How can a nanobody cover a surface where oily helical side chains lie beside charged and polar groups? Burying hydrocarbon is generally favorable, but burying a polar group costs it its water, so shape and hydrogen bonding must be solved together. The target here is a transglycosylase SLT domain-containing protein from Gammaproteobacteria.

Target: VDAVLPQLKPLFEKYAEEIDWRLLAAIAYQESHWDAQATSPTGVRGMMMLTKNTAQSLGITDRTDAEQSISGGVRYLQDMMSKVSRRPS

Starting nanobody: QVQLVESGGGLVQPGGSLRLSCAASGFTFSDYYMYWVRQAPGKGPEWLSHMSSDGSTTKYTDSVKGRFTISRDNAKNTLYLQMNSLKPDDTAVYYCVALKPGGLEFLYWGQGTQVTVSS

Predicted complex (target, then binder):
């Protein structure tokens, strides 16, 4: 269907771990429209639109590298979900 | 303070229906894309559906397409998931997720509501 998504699917799947890669892809689309070079007026950048500080805290050196951005976004989501998973029952 | 509170979960027999609600506060709801995500026992979070901020665009994962309907009421700051033809495999904690484009740090999760489909 989406020519860009078939090329990106292996990348999302590679870094998704236990997270549904389709969730990653959907978030990435809303953030950057799957454009690894995306930059917002406030200075967030990349596929997952990370701030410079968040990227640095995750050990990412290039926010416009699609693999680094996706990997960092997954780490960010996992941290958020671990807080939620400890509460919901 | 940002809050997303899901409700409407419960125990239902296979083939039954439930309507989930997600009440939002602490942010401008009408600026946010909204998602439904579920987490079954022993599994990671699974994307089910999402909806654009004005409600004009919707997407569903294949396993719920035709059975689940996402909707929102921006005047009431509420997201809904109508779930029909429920199956035991739909048993999970259901979360709403809010995202405003402009940075992953504008992503928020709800606390979840349990849905159990069992005879």
């Amino acid at each position: 269907v989406d020519a860009v998504l078939p090329q990106l699917k292996p990348l999302f799947e590679k870094y998704a771990e236990e997270i549904d890669w389709r969730l990653l892809a959907a978030i990435a689309y809303q953030e950057s429209h799957w454009d690894a070079q995306a930059t917002s007026p406030t200075g967030v950048r990349g596929m997952m639109m990370l701030t410079k500080n968040t990227a640095q805290s995750l050990g990412i050196t290039d926010r416009t590298d699609a693999e680094q951005s996706i990997s960092g976004g997954v780490r960010y989501l996992q941290d958020m979900m671990s807080k939620v998973s400890r509460r919901p029952s | 303070q940002v809050q997303l509170v899901e409700s409407g979960g419960g125990l239902v027999q296979p083939g039954g229906s439930l309507r989930l609600s997600c009440a939002a506060s602490g942010f401008t709801f009408s600026d946010y894309y909204m998602y439904w995500v579920r987490q079954a026992p022993g599994k990671g979070p699974e994307w089910l559906s999402h909806m654009s901020s004005d409600g004009s665009t919707t997407k569903y994962t294949d396993s719920v397409k035709g059975r689940f309907t996402i909707s929102r009421d921006n005047a009431k700051n509420t997201l809904y998931l109508q779930m029909n033809s429920l199956k035991p495999d739909d048993t999970a904690v259901y979360y709403c997720v809010a995202l405003k484009p402009g940075g992953l740090e504008f992503l928020y999760w709800g606390q979840g509501t349990q849905v159990t489909v069992s005879s």

Every structure and outcome below is computed, and none has been tested experimentally. Numbering runs sequentially along each chain, not by an antibody scheme. All swaps are in the binder, and each variant is built on and compared with the current lead, initially the starting nanobody.

## Variant 1

Q: What does P101V + L107T do in CDR3?

A: It scores far below the current lead. Binder P101 only grazed target Q30 and E31, while L107 lay against target I27, L77 and M80. The variant has no reliable modelled placement. A small, polar threonine may suit that oily patch poorly, but either swap could be responsible.

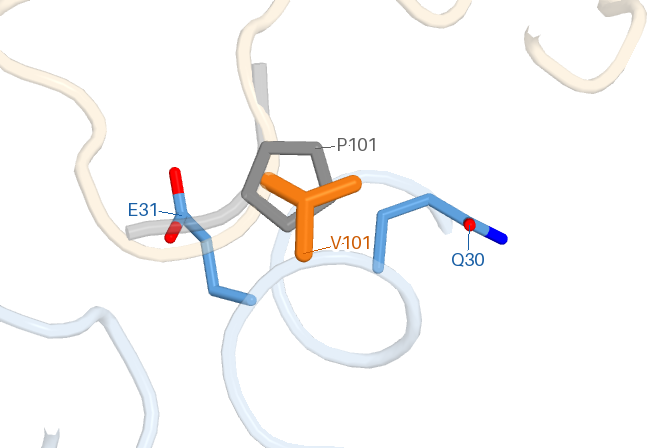
P101V near target Q30 and E31, overlaid on the earlier pose, with the old side chain gray, the new orange and target residues blue. The close-ups each come from a single predicted structure, whose polar contacts are dashed; a bond that most other predictions lack is treated as absent in the text.

## Variant 2

Q: How does L99I, in CDR3, fare?

A: It is expected to reduce affinity. Leucine touches target I27 and E31, whereas isoleucine keeps only I27. Binder G102 also loses its backbone hydrogen bond to target E31, so branching nearer the backbone may disturb the loop.

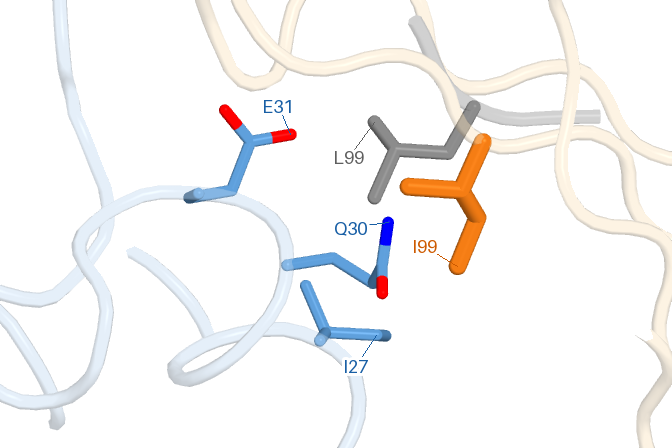
L99I with target I27, Q30 and E31.

## Variant 3

Q: What follows from L99A + Y108G?

A: The pair is predicted to be strongly deleterious, with no dependable binding arrangement. Alanine is probably too short to replace leucine against target I27 and E31. Binder Y108 had no consistent target contact, but glycine could loosen CDR3. These effects cannot be separated.

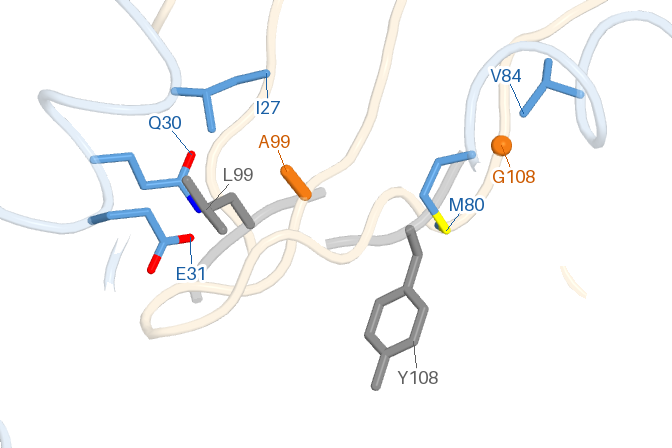
L99A + Y108G with target I27, Q30, E31, M80 and V84.

## Variant 4

Q: What about Y33N + L99H, spanning CDR1 and CDR3?

A: This scores below the current lead. Asparagine retains tyrosine's hydrogen bond to target Q30 but loses its packing. Histidine keeps leucine's contacts and adds a hydrogen bond to target E31, while binder L104 loses its backbone bond to target M49. The added polar contact apparently does not offset the losses.

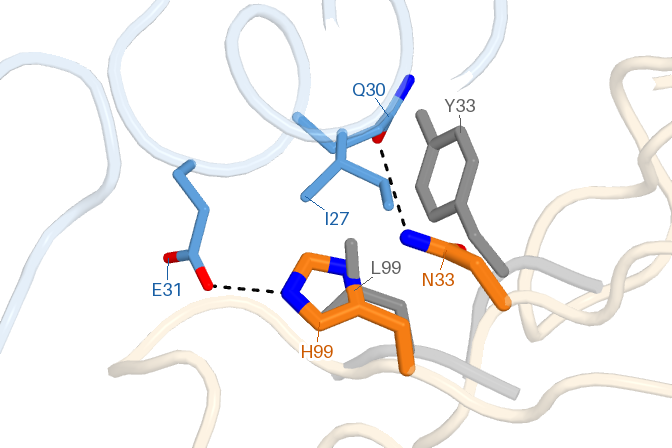
Y33N + L99H with target I27, Q30 and E31.

## Variant 5

Q: How does Y35F + G102H compare?

A: It is expected to enhance affinity and becomes the current lead. In CDR1, Y35 only brushed the target, whereas F35 settles against target L23 and I27, plausibly because it has no hydroxyl to bury. H102 replaces glycine's backbone bond with a hydrogen bond to the backbone of target E31, and touches E31, S40 and M49. Either swap could supply the gain.

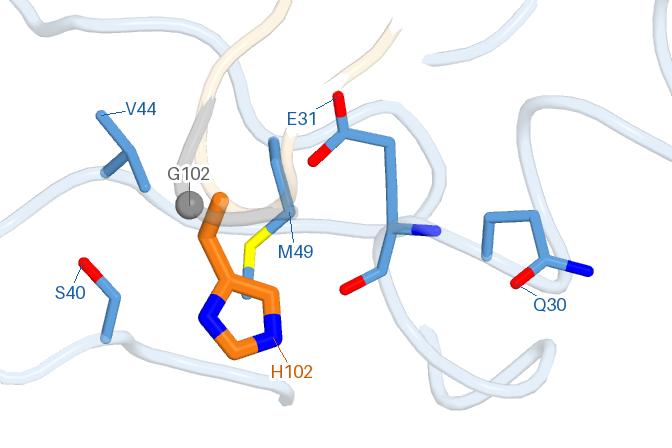
G102H with target Q30, E31, S40, V44 and M49.

## Variant 6

Q: What happens with Y33L + G103H?

A: A large reduction in affinity is predicted. L33 still touches target Q30 but cannot hydrogen-bond to it. H103 preserves glycine's backbone bond to target E31 without adding packing. Although binder H102 and E105 gain contacts, framework P45 leaves target E18 and I19. Histidine's bulk may shift the binder, but neither swap is isolated.

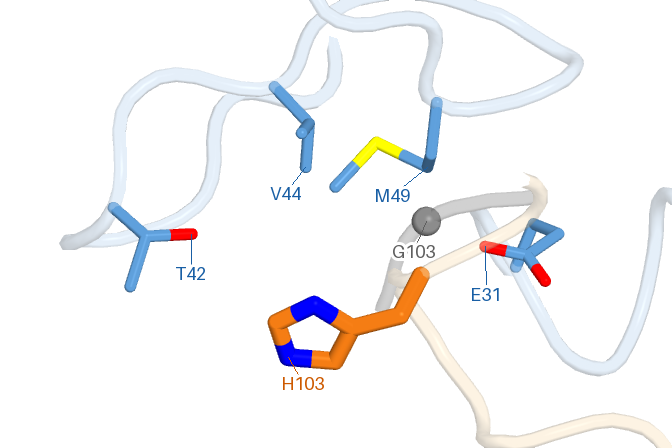
G103H with target E31, T42, V44 and M49.

## Variant 7

Q: What does L99H do alone?

A: It is predicted to be deleterious. Histidine hydrogen-bonds to target Q30 and E31 but gives up leucine's contact with I27. Binder Y33 loses its bond to target Q30, and P45 loses contacts too. Together with the isoleucine result, this suggests that both leucine's shape and its nonpolar character matter.

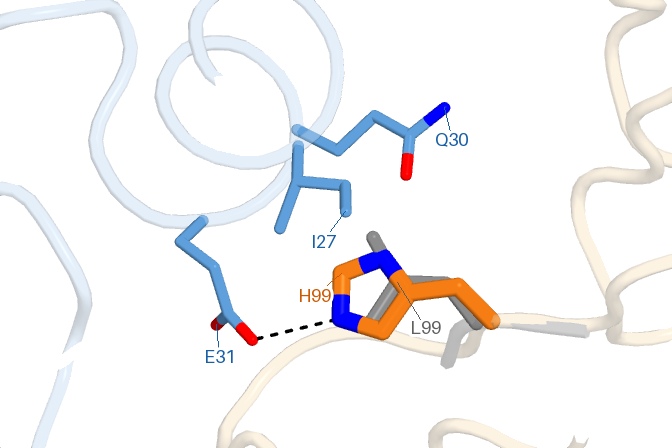
L99H with target I27, Q30 and E31.

## Variant 8

Q: Where does L99F + E105W land?

A: It scores far below the current lead, and its placement is uncertain. Binder L99 sat against target I27, Q30 and E31, while E105 skimmed target T51 and Y76. Two large rings may crowd CDR3, though no trustworthy new contacts confirm this.

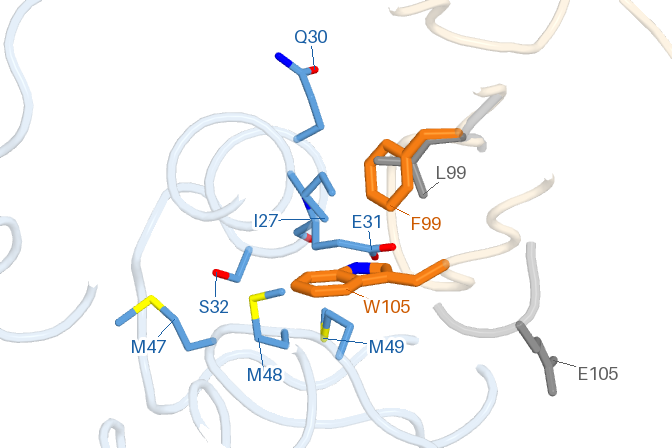
L99F + E105W overlaid on the earlier pose, with target I27, Q30, E31, S32, M47, M48 and M49.

## Variant 9

Q: What is the effect of E105L alone?

A: It is expected to reduce affinity sharply, leaving no well-defined complex. Glutamate's faint contacts with target T51 and Y76 do not explain so large a change. In the starting design, however, it hydrogen-bonded to target T51 and T54, so this spot may need a polar group.

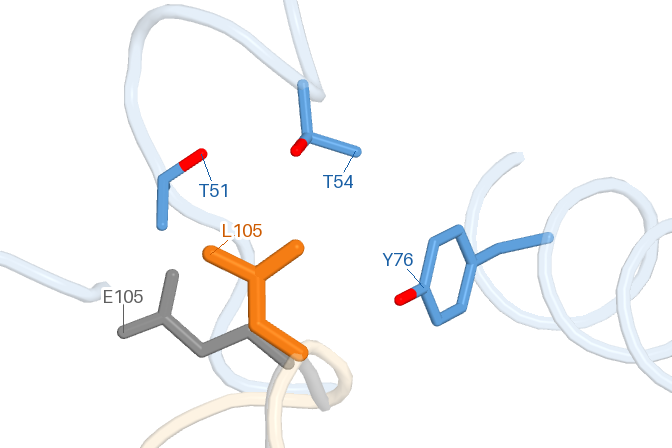
E105L with target T51, T54 and Y76.

## Variant 10

Q: How does Y33R + L104T turn out?

A: The combination is predicted to be highly deleterious and cannot be placed with confidence. Binder L104 nestled among target M48, L50, G73 and Y76, with a backbone bond to M49. Threonine would probably underfill that pocket. Arginine also puts a charge where tyrosine met target Q30, so the cause remains ambiguous.

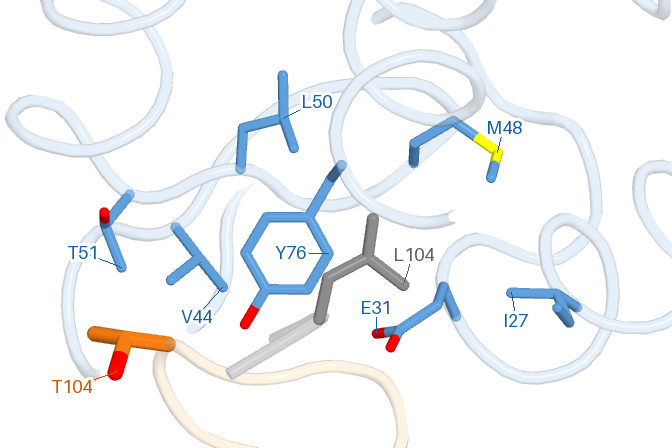
L104T overlaid on the earlier pose, with target I27, E31, V44, M48, L50, T51 and Y76.

## Variant 11

Q: What does G103S change?

A: It scores above the current lead and replaces it. Serine keeps the backbone bond to target E31 and adds contact with V44. Binder L104 gains its own backbone bond to target E31, although H102 loses some packing. A small side chain may fill spare room and steady the loop.

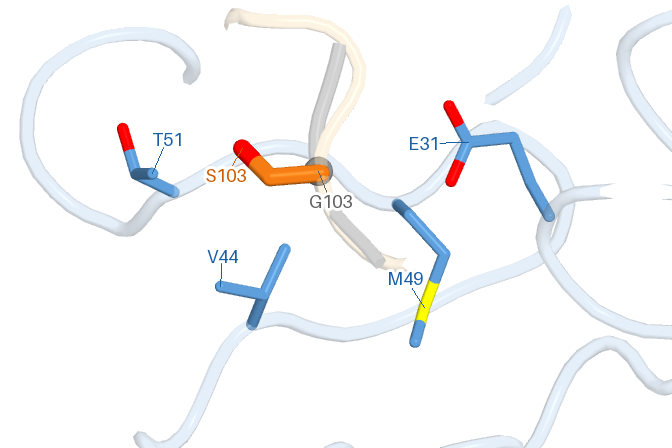
G103S with target E31, V44, M49 and T51.

## Variant 12

Q: What comes of P101S + H102G?

A: The pair is predicted to be neutral and is not carried forward. Serine only grazes target Q30, where proline rested. Glycine gives up histidine's contact with target M49 but bonds to E31 through its own backbone. Binder L104 loses its bond to target E31, at no apparent net cost.

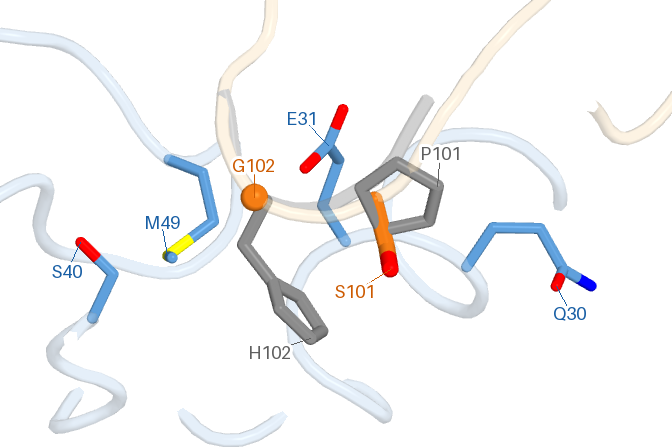
P101S + H102G with target Q30, E31, S40 and M49.

## Variant 13

Q: How does H102G fare alone?

A: It scores about level with the current lead, which stays. Glycine again bonds to target E31 and forgoes M49, while binder E105 gains contact with target Y76. Histidine seems dispensable here, hinting that Y35F drove the gain in variant 5, though that preceded G103S.

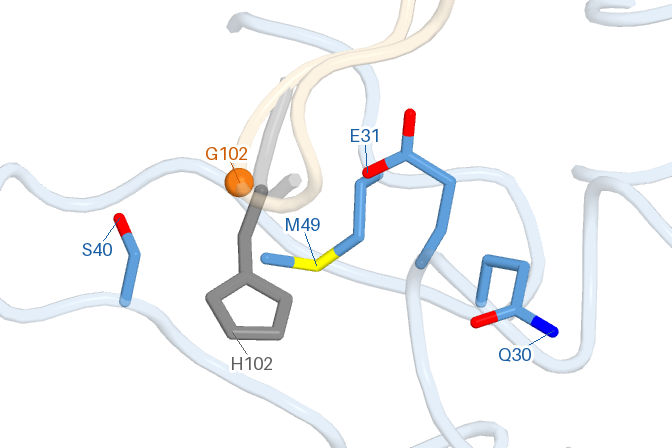
H102G with target Q30, E31, S40 and M49.

## Variant 14

Q: And P101S alone?

A: It is expected to reduce affinity greatly. Contact with target Q30 fades, binder F35 leaves target L23, and binder L104 loses its bond to target E31. Since the same swap was tolerated beside G102, proline may matter mainly for holding a loop that carries H102. The contacts do not settle this.

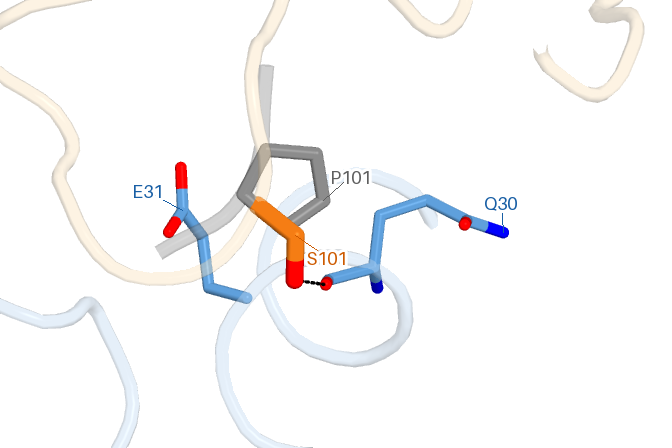
P101S with target Q30 and E31.

## Variant 15

Q: What results from S103G + L107F?

A: It scores well below the current lead. Glycine gives up target V44, reversing an earlier gain. Phenylalanine keeps target I27 and L77 but loses M80, and framework W109 loses target L23 and M80. The ring may displace its neighbor, although both swaps could contribute.

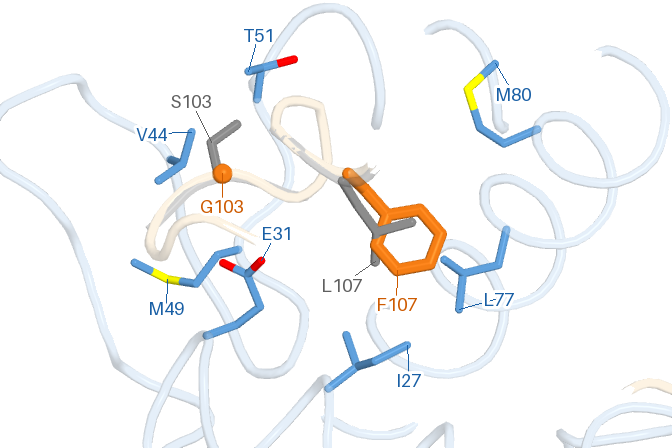
S103G + L107F with target I27, E31, V44, M49, T51, L77 and M80.

## Variant 16

Q: What does Y33V + H102G do?

A: It is predicted to be beneficial and becomes the current lead. Valine stays against target Q30 without tyrosine's hydrogen bond, and glycine bonds to target E31 through its backbone. Because H102G alone was neutral, Y33V probably supplies the gain, at least alongside G102. A compact side chain may fit more easily, though the contacts do not show why.

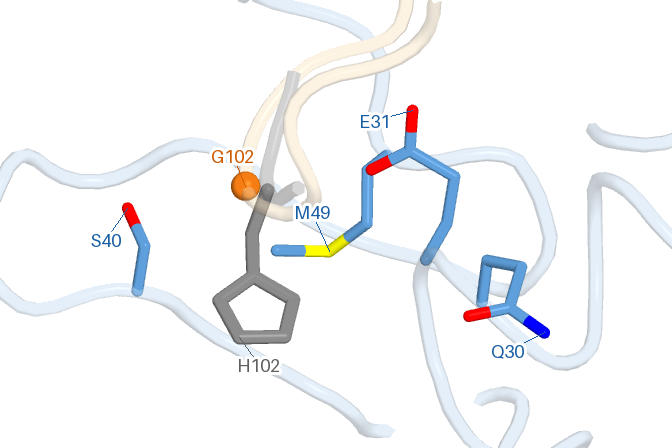
H102G with target Q30, E31, S40 and M49.

## What this target wants

Variant 16 is the best design overall. It carries Y33V + Y35F + G103S and scores far above the start.

Final nanobody: QVQLVESGGGLVQPGGSLRLSCAASGFTFSDYVMFWVRQAPGKGPEWLSHMSSDGSTTKYTDSVKGRFTISRDNAKNTLYLQMNSLKPDDTAVYYCVALKPGSLEFLYWGQGTQVTVSS

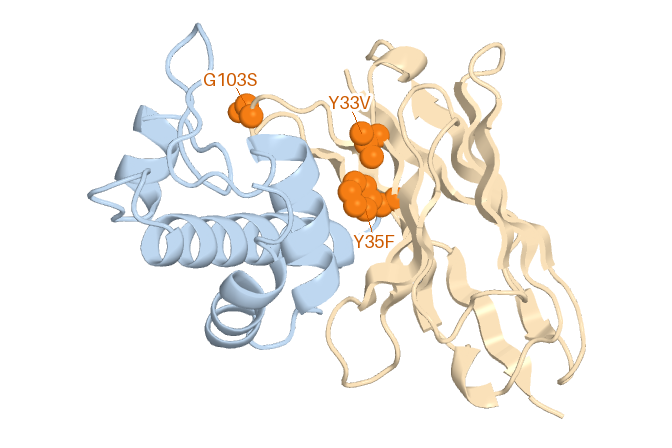
The final complex, with the target pale blue, the binder pale orange and side chains that differ from the start as orange spheres.

The predictions favor nonpolar cover for the target's helices: binder F35 against target L23, A26 and I27, L99 against I27, and L107 against I27, L77 and M80. Binder L104 fills the pocket at target M48, L50 and Y76. Framework V37, P45, W47, Y95 and W109 extend this surface, while binder E46 and T61 form polar links with target R22, though none of these framework positions was varied.

Around target Q30 and E31, the predictions favor compact side chains and backbone hydrogen bonds. Binder V33 and P101 meet target Q30, while G102, S103 and L104 bond to target E31. Binder E105 supplies a polar partner for target T51 and T54.

They argue against replacing binder L99, making position 105 hydrophobic, or putting serine at 101 beside H102. On weaker evidence from paired swaps, they also discourage a bulky residue at 103, threonine at 104, and threonine or phenylalanine at 107. Extra hydrogen bonds are not expected to help when they come at the cost of fit.